A glutamate on one helix of the target, a cyclase from Actinomycetota, forms the only salt bridge with the starting antibody Fv. VH sits against this helix, while VL reaches from its end across the adjoining loops to a second helix.

Target sequence: MAFILGIFDTKDYETWKQMFDSDPAGRKEAATRHRVFRGVDNPNEVFVSVEFPSVEAAETFRERLLASGALANVTVEKEPTLAELVDETSY

Starting design: VH: EVQLEESGGGLVTPGGSLRLSCAASGYSLRNAFLSWVRQTPEKRLEWVAFIIRRGSFTSYPDTVKGRFTISRDDAKNTLYLQMSSLQSEDTAMYYCTRVYNGGMDYWGRGTTLTVSS VL: QAVVTQESALTTSPGETVTLTCRSSTGAVTIVYYANWVQEKPDHLFTGLIGATSNRAAGVPVRFSGSLIGGKAALTITGAQTEDEAIYFCALSSKFLTVFGGGTKLTVL

Structure prediction before any mutation:
Amino acid sequence: MAFILGIFDTKDYETWKQMFDSDPAGRKEAATRHRVFRGVDNPNEVFVSVEFPSVEAAETFRERLLASGALANVTVEKEPTLAELVDETSY
Amino acid sequence: EVQLEESGGGLVTPGGSLRLSCAASGYSLRNAFLSWVRQTPEKRLEWVAFIIRRGSFTSYPDTVKGRFTISRDDAKNTLYLQMSSLQSEDTAMYYCTRVYNGGMDYWGRGTTLTVSS
Amino acid sequence: QAVVTQESALTTSPGETVTLTCRSSTGAVTIVYYANWVQEKPDHLFTGLIGATSNRAAGVPVRFSGSLIGGKAALTITGAQTEDEAIYFCALSSKFLTVFGGGTKLTVL
């Protein structure tokens, strides 16, 4: 399973979350799960993880996200980056 | 200085087919999100197709879905629009555009399609 | 199937501020719609001005700005110039489906 990971300064979290929930790039059609984390020291900083069933699905979604213009209104601290889960442990 | 040049327009009878081409210069299309937009004789703009980089996703309005196919050949730096089952309502000036930051920033000069019996 | 509506014509003078609006038949235009603004000048010369509601395209003069005002997308020209006389189209996009308005003819006298 593959992931798209990104970090953005939203400037206004509530406005960003409204846009995120509207799903401009079709995340709900392509992804299996998402997680959104807010920075403790800067609550307008978001860490976004979106999970996909394959590398191909994740790559297509990333292209749709970039084409949508959804990132034009945030500061991109980490560009949406393809990743694989290679280690996971519960403590 | 992105330059986009459409070609392949002409006169077609209803039910016919035609392929439009859009060649780019001053820019590598492999980096571009691309669309086709048409301007009707009534001066209305209508979006007709969109394609992402590498082409794994395309989008069309219902008016052309199933009849029009957008495609790209990044090695030839060229965008295509394959049109079939053409109708009189498809008569328009057709433009290729680059999509960047959610907008259509560069447009070609257009190529004319006339569907007439 | 939204219908996107713009003023059919507006007149301004050099140096004036003018605002063009873009409305959807389905309700208020919010941040969930990506508004685009495109300028058409004579001989079918199209230039994109604004994408994603407020992002000015490269090379577009700073006098052009995009925003949301009162449930509409807006294009504001601050200090209009005679070369700004043109037809301005807005387009509203959601999930890669785009609908254009009918265009506003701006006259600068």

Every structure and every statement about binding here comes from computation rather than experiment. Antibody residues are marked VH or VL, and all others belong to the target. Numbering is sequential along each chain and follows no antibody scheme. Each design is made from, and compared with, the best one so far, called the template.

## Design 1: VL S94→N

Predicted binding to the target, given VL S94→N, stays level. The serine, in CDR-L3, has no steady contact with the target, and the longer asparagine only grazes S22 and P24. VL Y34 also picks up packing against G69, to no evident benefit. The starting design remains the template.

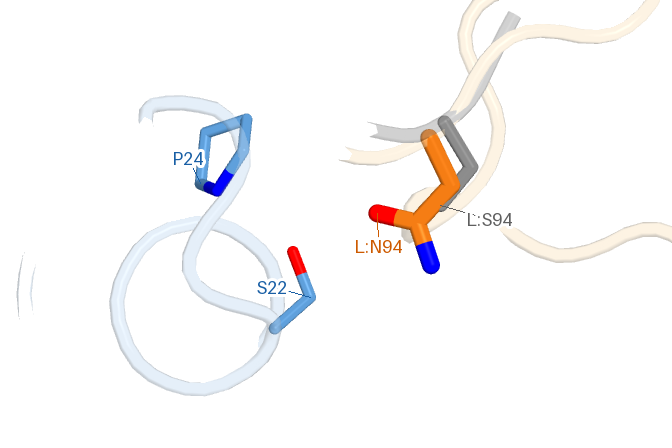
VL S94→N beside target S22 and P24, with the old side chain in gray, the new one in orange and target residues in blue. Only one of the repeated predictions is pictured each time, with dashes for its possible hydrogen bonds; the text counts only contacts that most of the models share.

## Design 2: VL I31→V

The VL I31→V variant is predicted to bind about equally well. In CDR-L1, isoleucine lies against T15, Q18 and M19, whereas valine, one carbon shorter, keeps only Q18. Elsewhere, VL Y34 gains contact with G69 and VL A52 makes a backbone hydrogen bond to N73, which may offset the loss. The mutation is not kept.

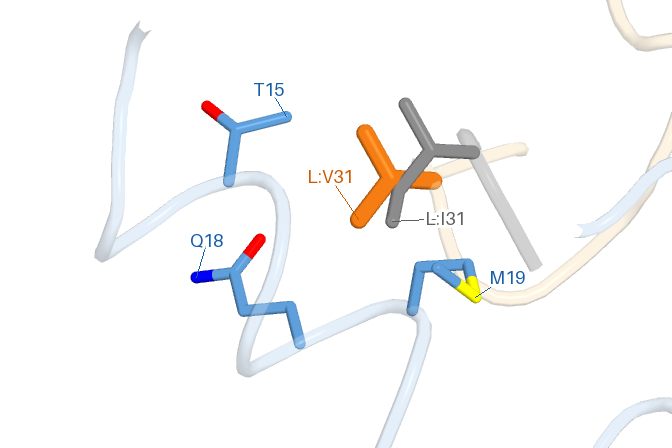
VL I31→V with target T15, Q18 and M19.

## Design 3: VL F96→I

VL F96→I is expected to weaken the complex greatly. This CDR-L3 phenylalanine spans two parts of the site, touching A25 in a loop and R64, A67 and S68 on the helix. The variant cannot be placed reliably on the target, so its contacts are unknown. A smaller, branched side chain probably cannot cover the same surface as the flat ring. Phenylalanine stays.

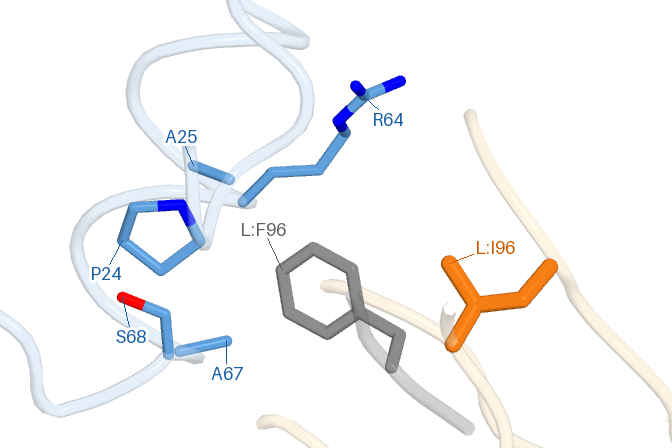
VL F96→I laid onto the template's pose, with target P24, A25, R64, A67 and S68.

## Design 4: VH G102→A

With VH G102→A, predicted binding rises. Both residues sit in CDR-H3 just within reach of A67, S68 and G69, so local contacts do not explain the gain. Farther away, VL Y34 meets G69 and VL N55 forms a hydrogen bond to N73. Alanine restricts the backbone more than glycine and may steady the loop. This design becomes the template.

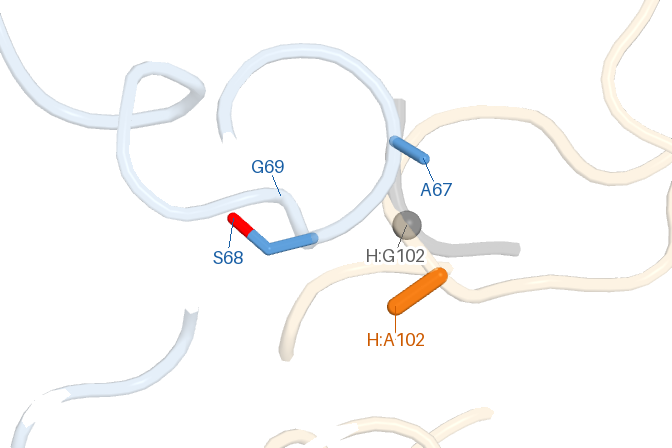
VH G102→A with target A67, S68 and G69.

## Design 5: VL V32→G

The VL V32→G variant is computed to bind better. Valine in CDR-L1 rests against S22, which glycine hardly reaches, and VL I31 also loses T15. In exchange, VL K95 gains hydrogen bonds to the backbone of S22 and D23, and VH A102 forms a backbone-to-backbone hydrogen bond with A67. Removing the β-branched valine may let other loops settle against the target's main chain. The mutation joins the template.

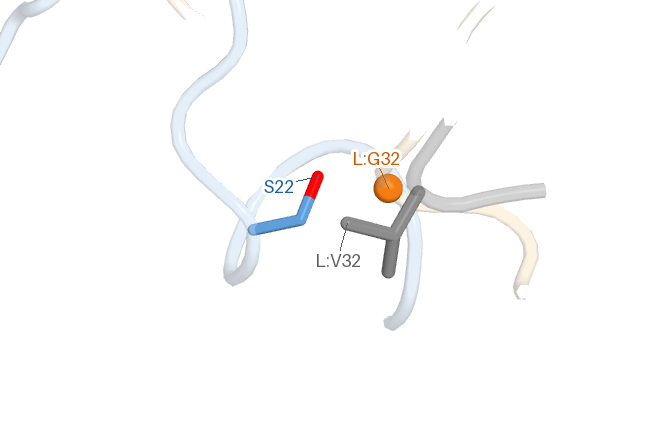
VL V32→G with target S22.

## Design 6: VL I31→V

On the updated template, VL I31→V is expected to leave the strength of the complex unchanged. Isoleucine now contacts only Q18 and M19, and valine reaches both, so the extra carbon appears to add little. The template keeps isoleucine.

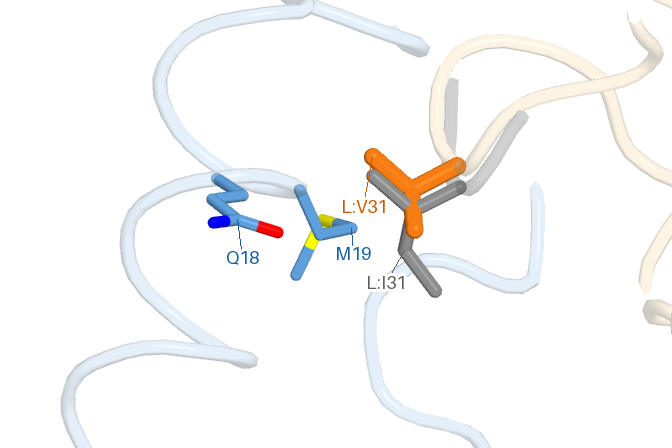
VL I31→V with target Q18 and M19.

## Design 7: VH R53→W

Given VH R53→W, modelled binding drops sharply. The CDR-H2 arginine lies against E63 and forms the salt bridge with it. No dependable binding arrangement emerges for the variant. Tryptophan is bulky and uncharged, so it plausibly both forfeits the charge pair and fits poorly beside the acidic helix surface. The mutation is discarded.

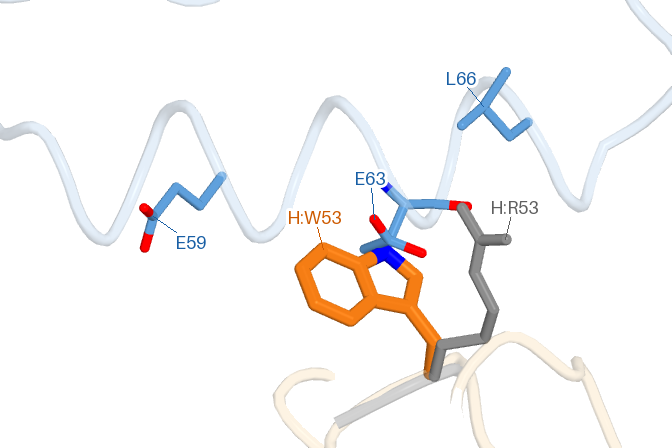
VH R53→W laid onto the template's pose, with target E59, E63 and L66.

## Design 8: VL K95→Q

The VL K95→Q variant is predicted to bind better. In CDR-L3, glutamine gives up lysine's hydrogen bond to the S22 backbone but keeps the one to the D23 backbone, along with the main-chain bond to P24. It also adds packing against P24 and G26. The shorter, neutral amide seems to fit this loop more closely, and may cost less to bury than a charge. The mutation is carried forward.

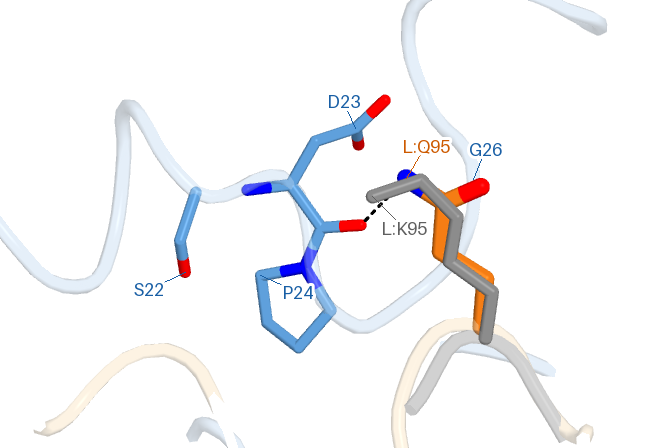
VL K95→Q with target S22, D23, P24 and G26.

## Design 9: VH R53→K

VH R53→K is expected to weaken the complex severely. Lysine still lies against E63 and still forms the salt bridge, so the contacts do not account for the loss. Positive charge alone is apparently insufficient. Arginine's flat guanidinium group may offer a reach and hydrogen-bond geometry that neither lysine nor tryptophan reproduces. Arginine stays.

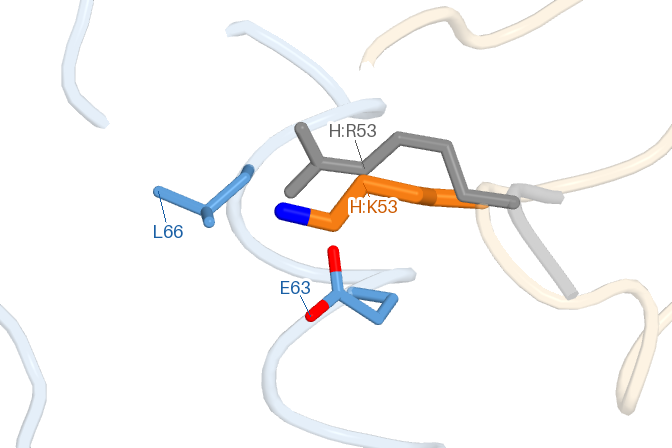
VH R53→K with target E63 and L66.

## Design 10: VL I31→V

With VL I31→V on the template that now carries VL Q95, predicted binding holds level. Here isoleucine again touches T15, Q18 and M19, and valine only Q18. The two lost contacts seem to contribute little, and the template is unchanged.

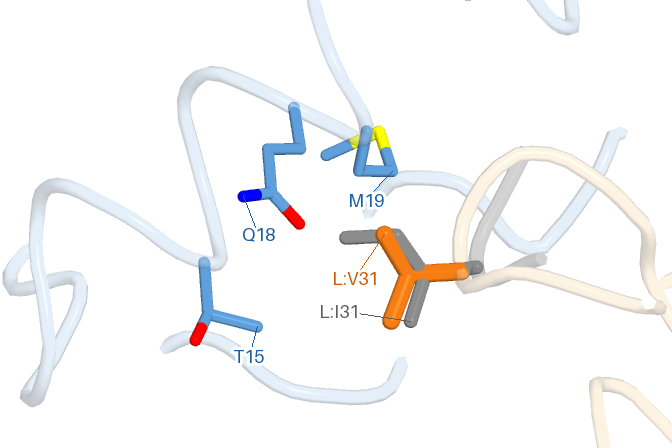
VL I31→V beside target T15, Q18 and M19.

## Design 11: VH S56→R

The VH S56→R variant is modelled as binding worse. The CDR-H2 serine sits against T60 and hydrogen-bonds to it. Arginine trades both interactions for packing and a salt bridge with target E56. A charge pair at the end of a long, flexible side chain may be worth less than the short hydrogen bond it displaces. Serine is retained.

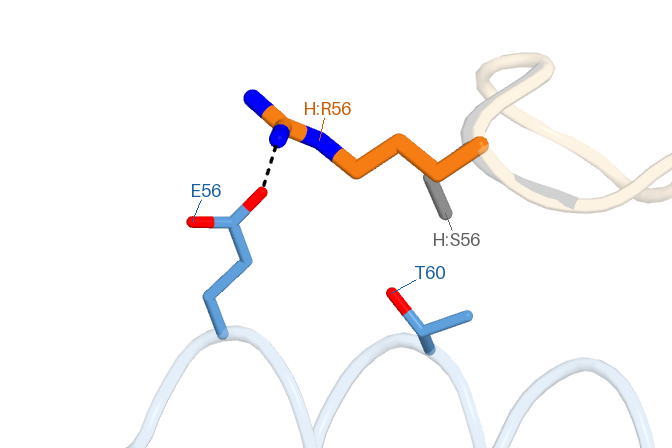
VH S56→R with target E56 and T60.

## Design 12: VL T98→Y

VL T98→Y is expected to leave the complex about as stable as before. Neither threonine nor the much larger tyrosine makes lasting contact with the target from this CDR-L3 position, which likely explains the indifference. The mutation is not adopted.

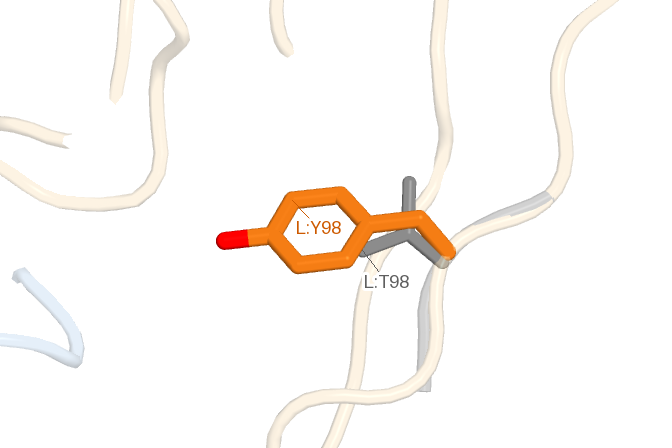
VL T98→Y, with no target residue close enough to be drawn.

## Design 13: VL Y34→V

Computed binding, given VL Y34→V, stays level. The CDR-L1 tyrosine covers P24, G69 and A70, while valine merely brushes S68. The contacts do not explain why losing so much packing is tolerated, but the result suggests that the ring contributes less than its footprint implies. Tyrosine remains in the template.

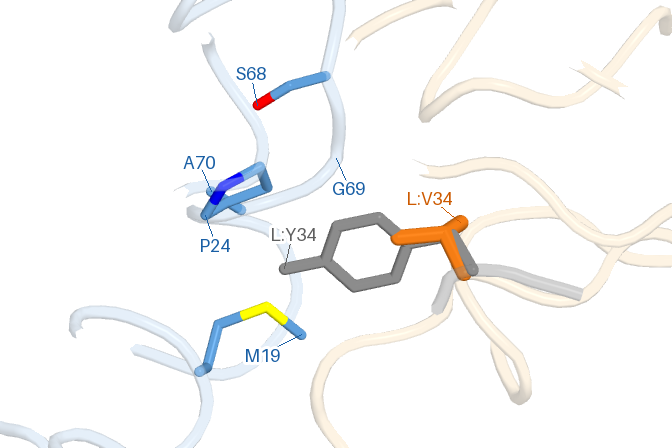
VL Y34→V with target M19, P24, S68, G69 and A70.

## Design 14: VH Y100→I

The VH Y100→I variant is predicted to bind about as well as the template. Although the position lies in CDR-H3, often the center of an antibody interface, neither side chain steadily engages the target. The template stays as it is.

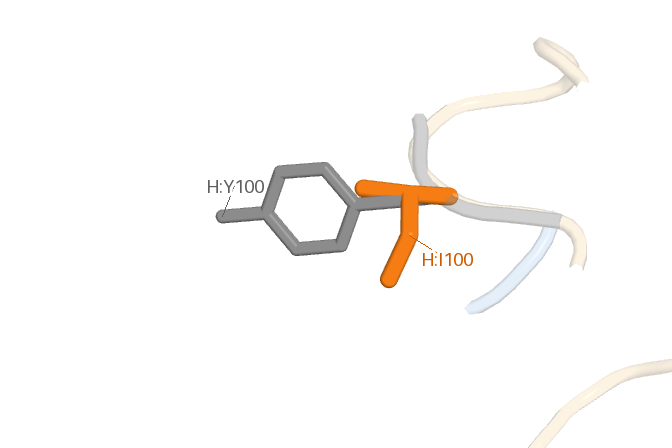
VH Y100→I, with no target residue near enough to show.

## Design 15: VL G32→H

VL G32→H is expected to make little difference to the complex. Glycine skims S22, and histidine skims both S22 and M19. Packing against M19 passes from VL I31 to VL Y34. Since a large residue does as well as glycine, the earlier gain here probably reflects the removal of valine's particular shape more than a need for small size. Glycine is kept.

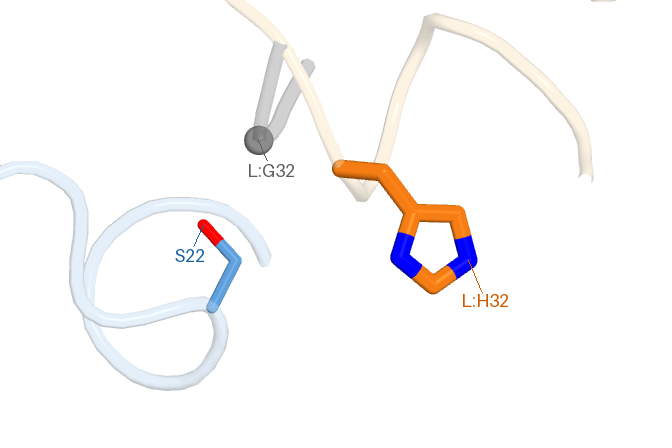
VL G32→H with target S22.

## The resulting design

The best design overall is design 8, which carries VH G102→A, VL V32→G and VL K95→Q. It is predicted to bind far better than the starting design, and its interface is modelled with confidence.

Final sequence: VH: EVQLEESGGGLVTPGGSLRLSCAASGYSLRNAFLSWVRQTPEKRLEWVAFIIRRGSFTSYPDTVKGRFTISRDDAKNTLYLQMSSLQSEDTAMYYCTRVYNAGMDYWGRGTTLTVSS VL: QAVVTQESALTTSPGETVTLTCRSSTGAVTIGYYANWVQEKPDHLFTGLIGATSNRAAGVPVRFSGSLIGGKAALTITGAQTEDEAIYFCALSSQFLTVFGGGTKLTVL

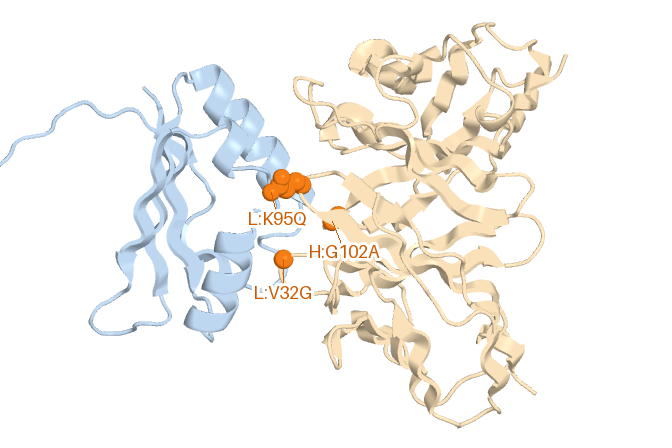
The whole final complex, with the target in pale blue, the binder in pale orange and the side chains that differ from the start as orange spheres.

## What this target wants

Along the helix from T60 to S68, the predictions favor arginine at VH 53 to pair with E63, a small hydrogen-bonding serine at VH 56 for T60, and a phenylalanine ring at VL 96 bridging to A25. VH F33, VH F50, VH I52 and VH F57 add hydrophobic packing on the same helix, though none is mutated here.

Elsewhere, the predictions favor a close fit to the target's backbone: alanine over glycine at VH 102 beside A67, glutamine over lysine at VL 95 against the D23–G26 loop, and glycine or histidine at VL 32. The substitutions tried at VL 31, VL 34, VL 94, VL 98 and VH 100 barely alter predicted binding.

The predictions argue most strongly against lysine or tryptophan at VH 53 and isoleucine at VL 96. They also disfavor valine at VL 32, and arginine at VH 56 despite the extra salt bridge it makes.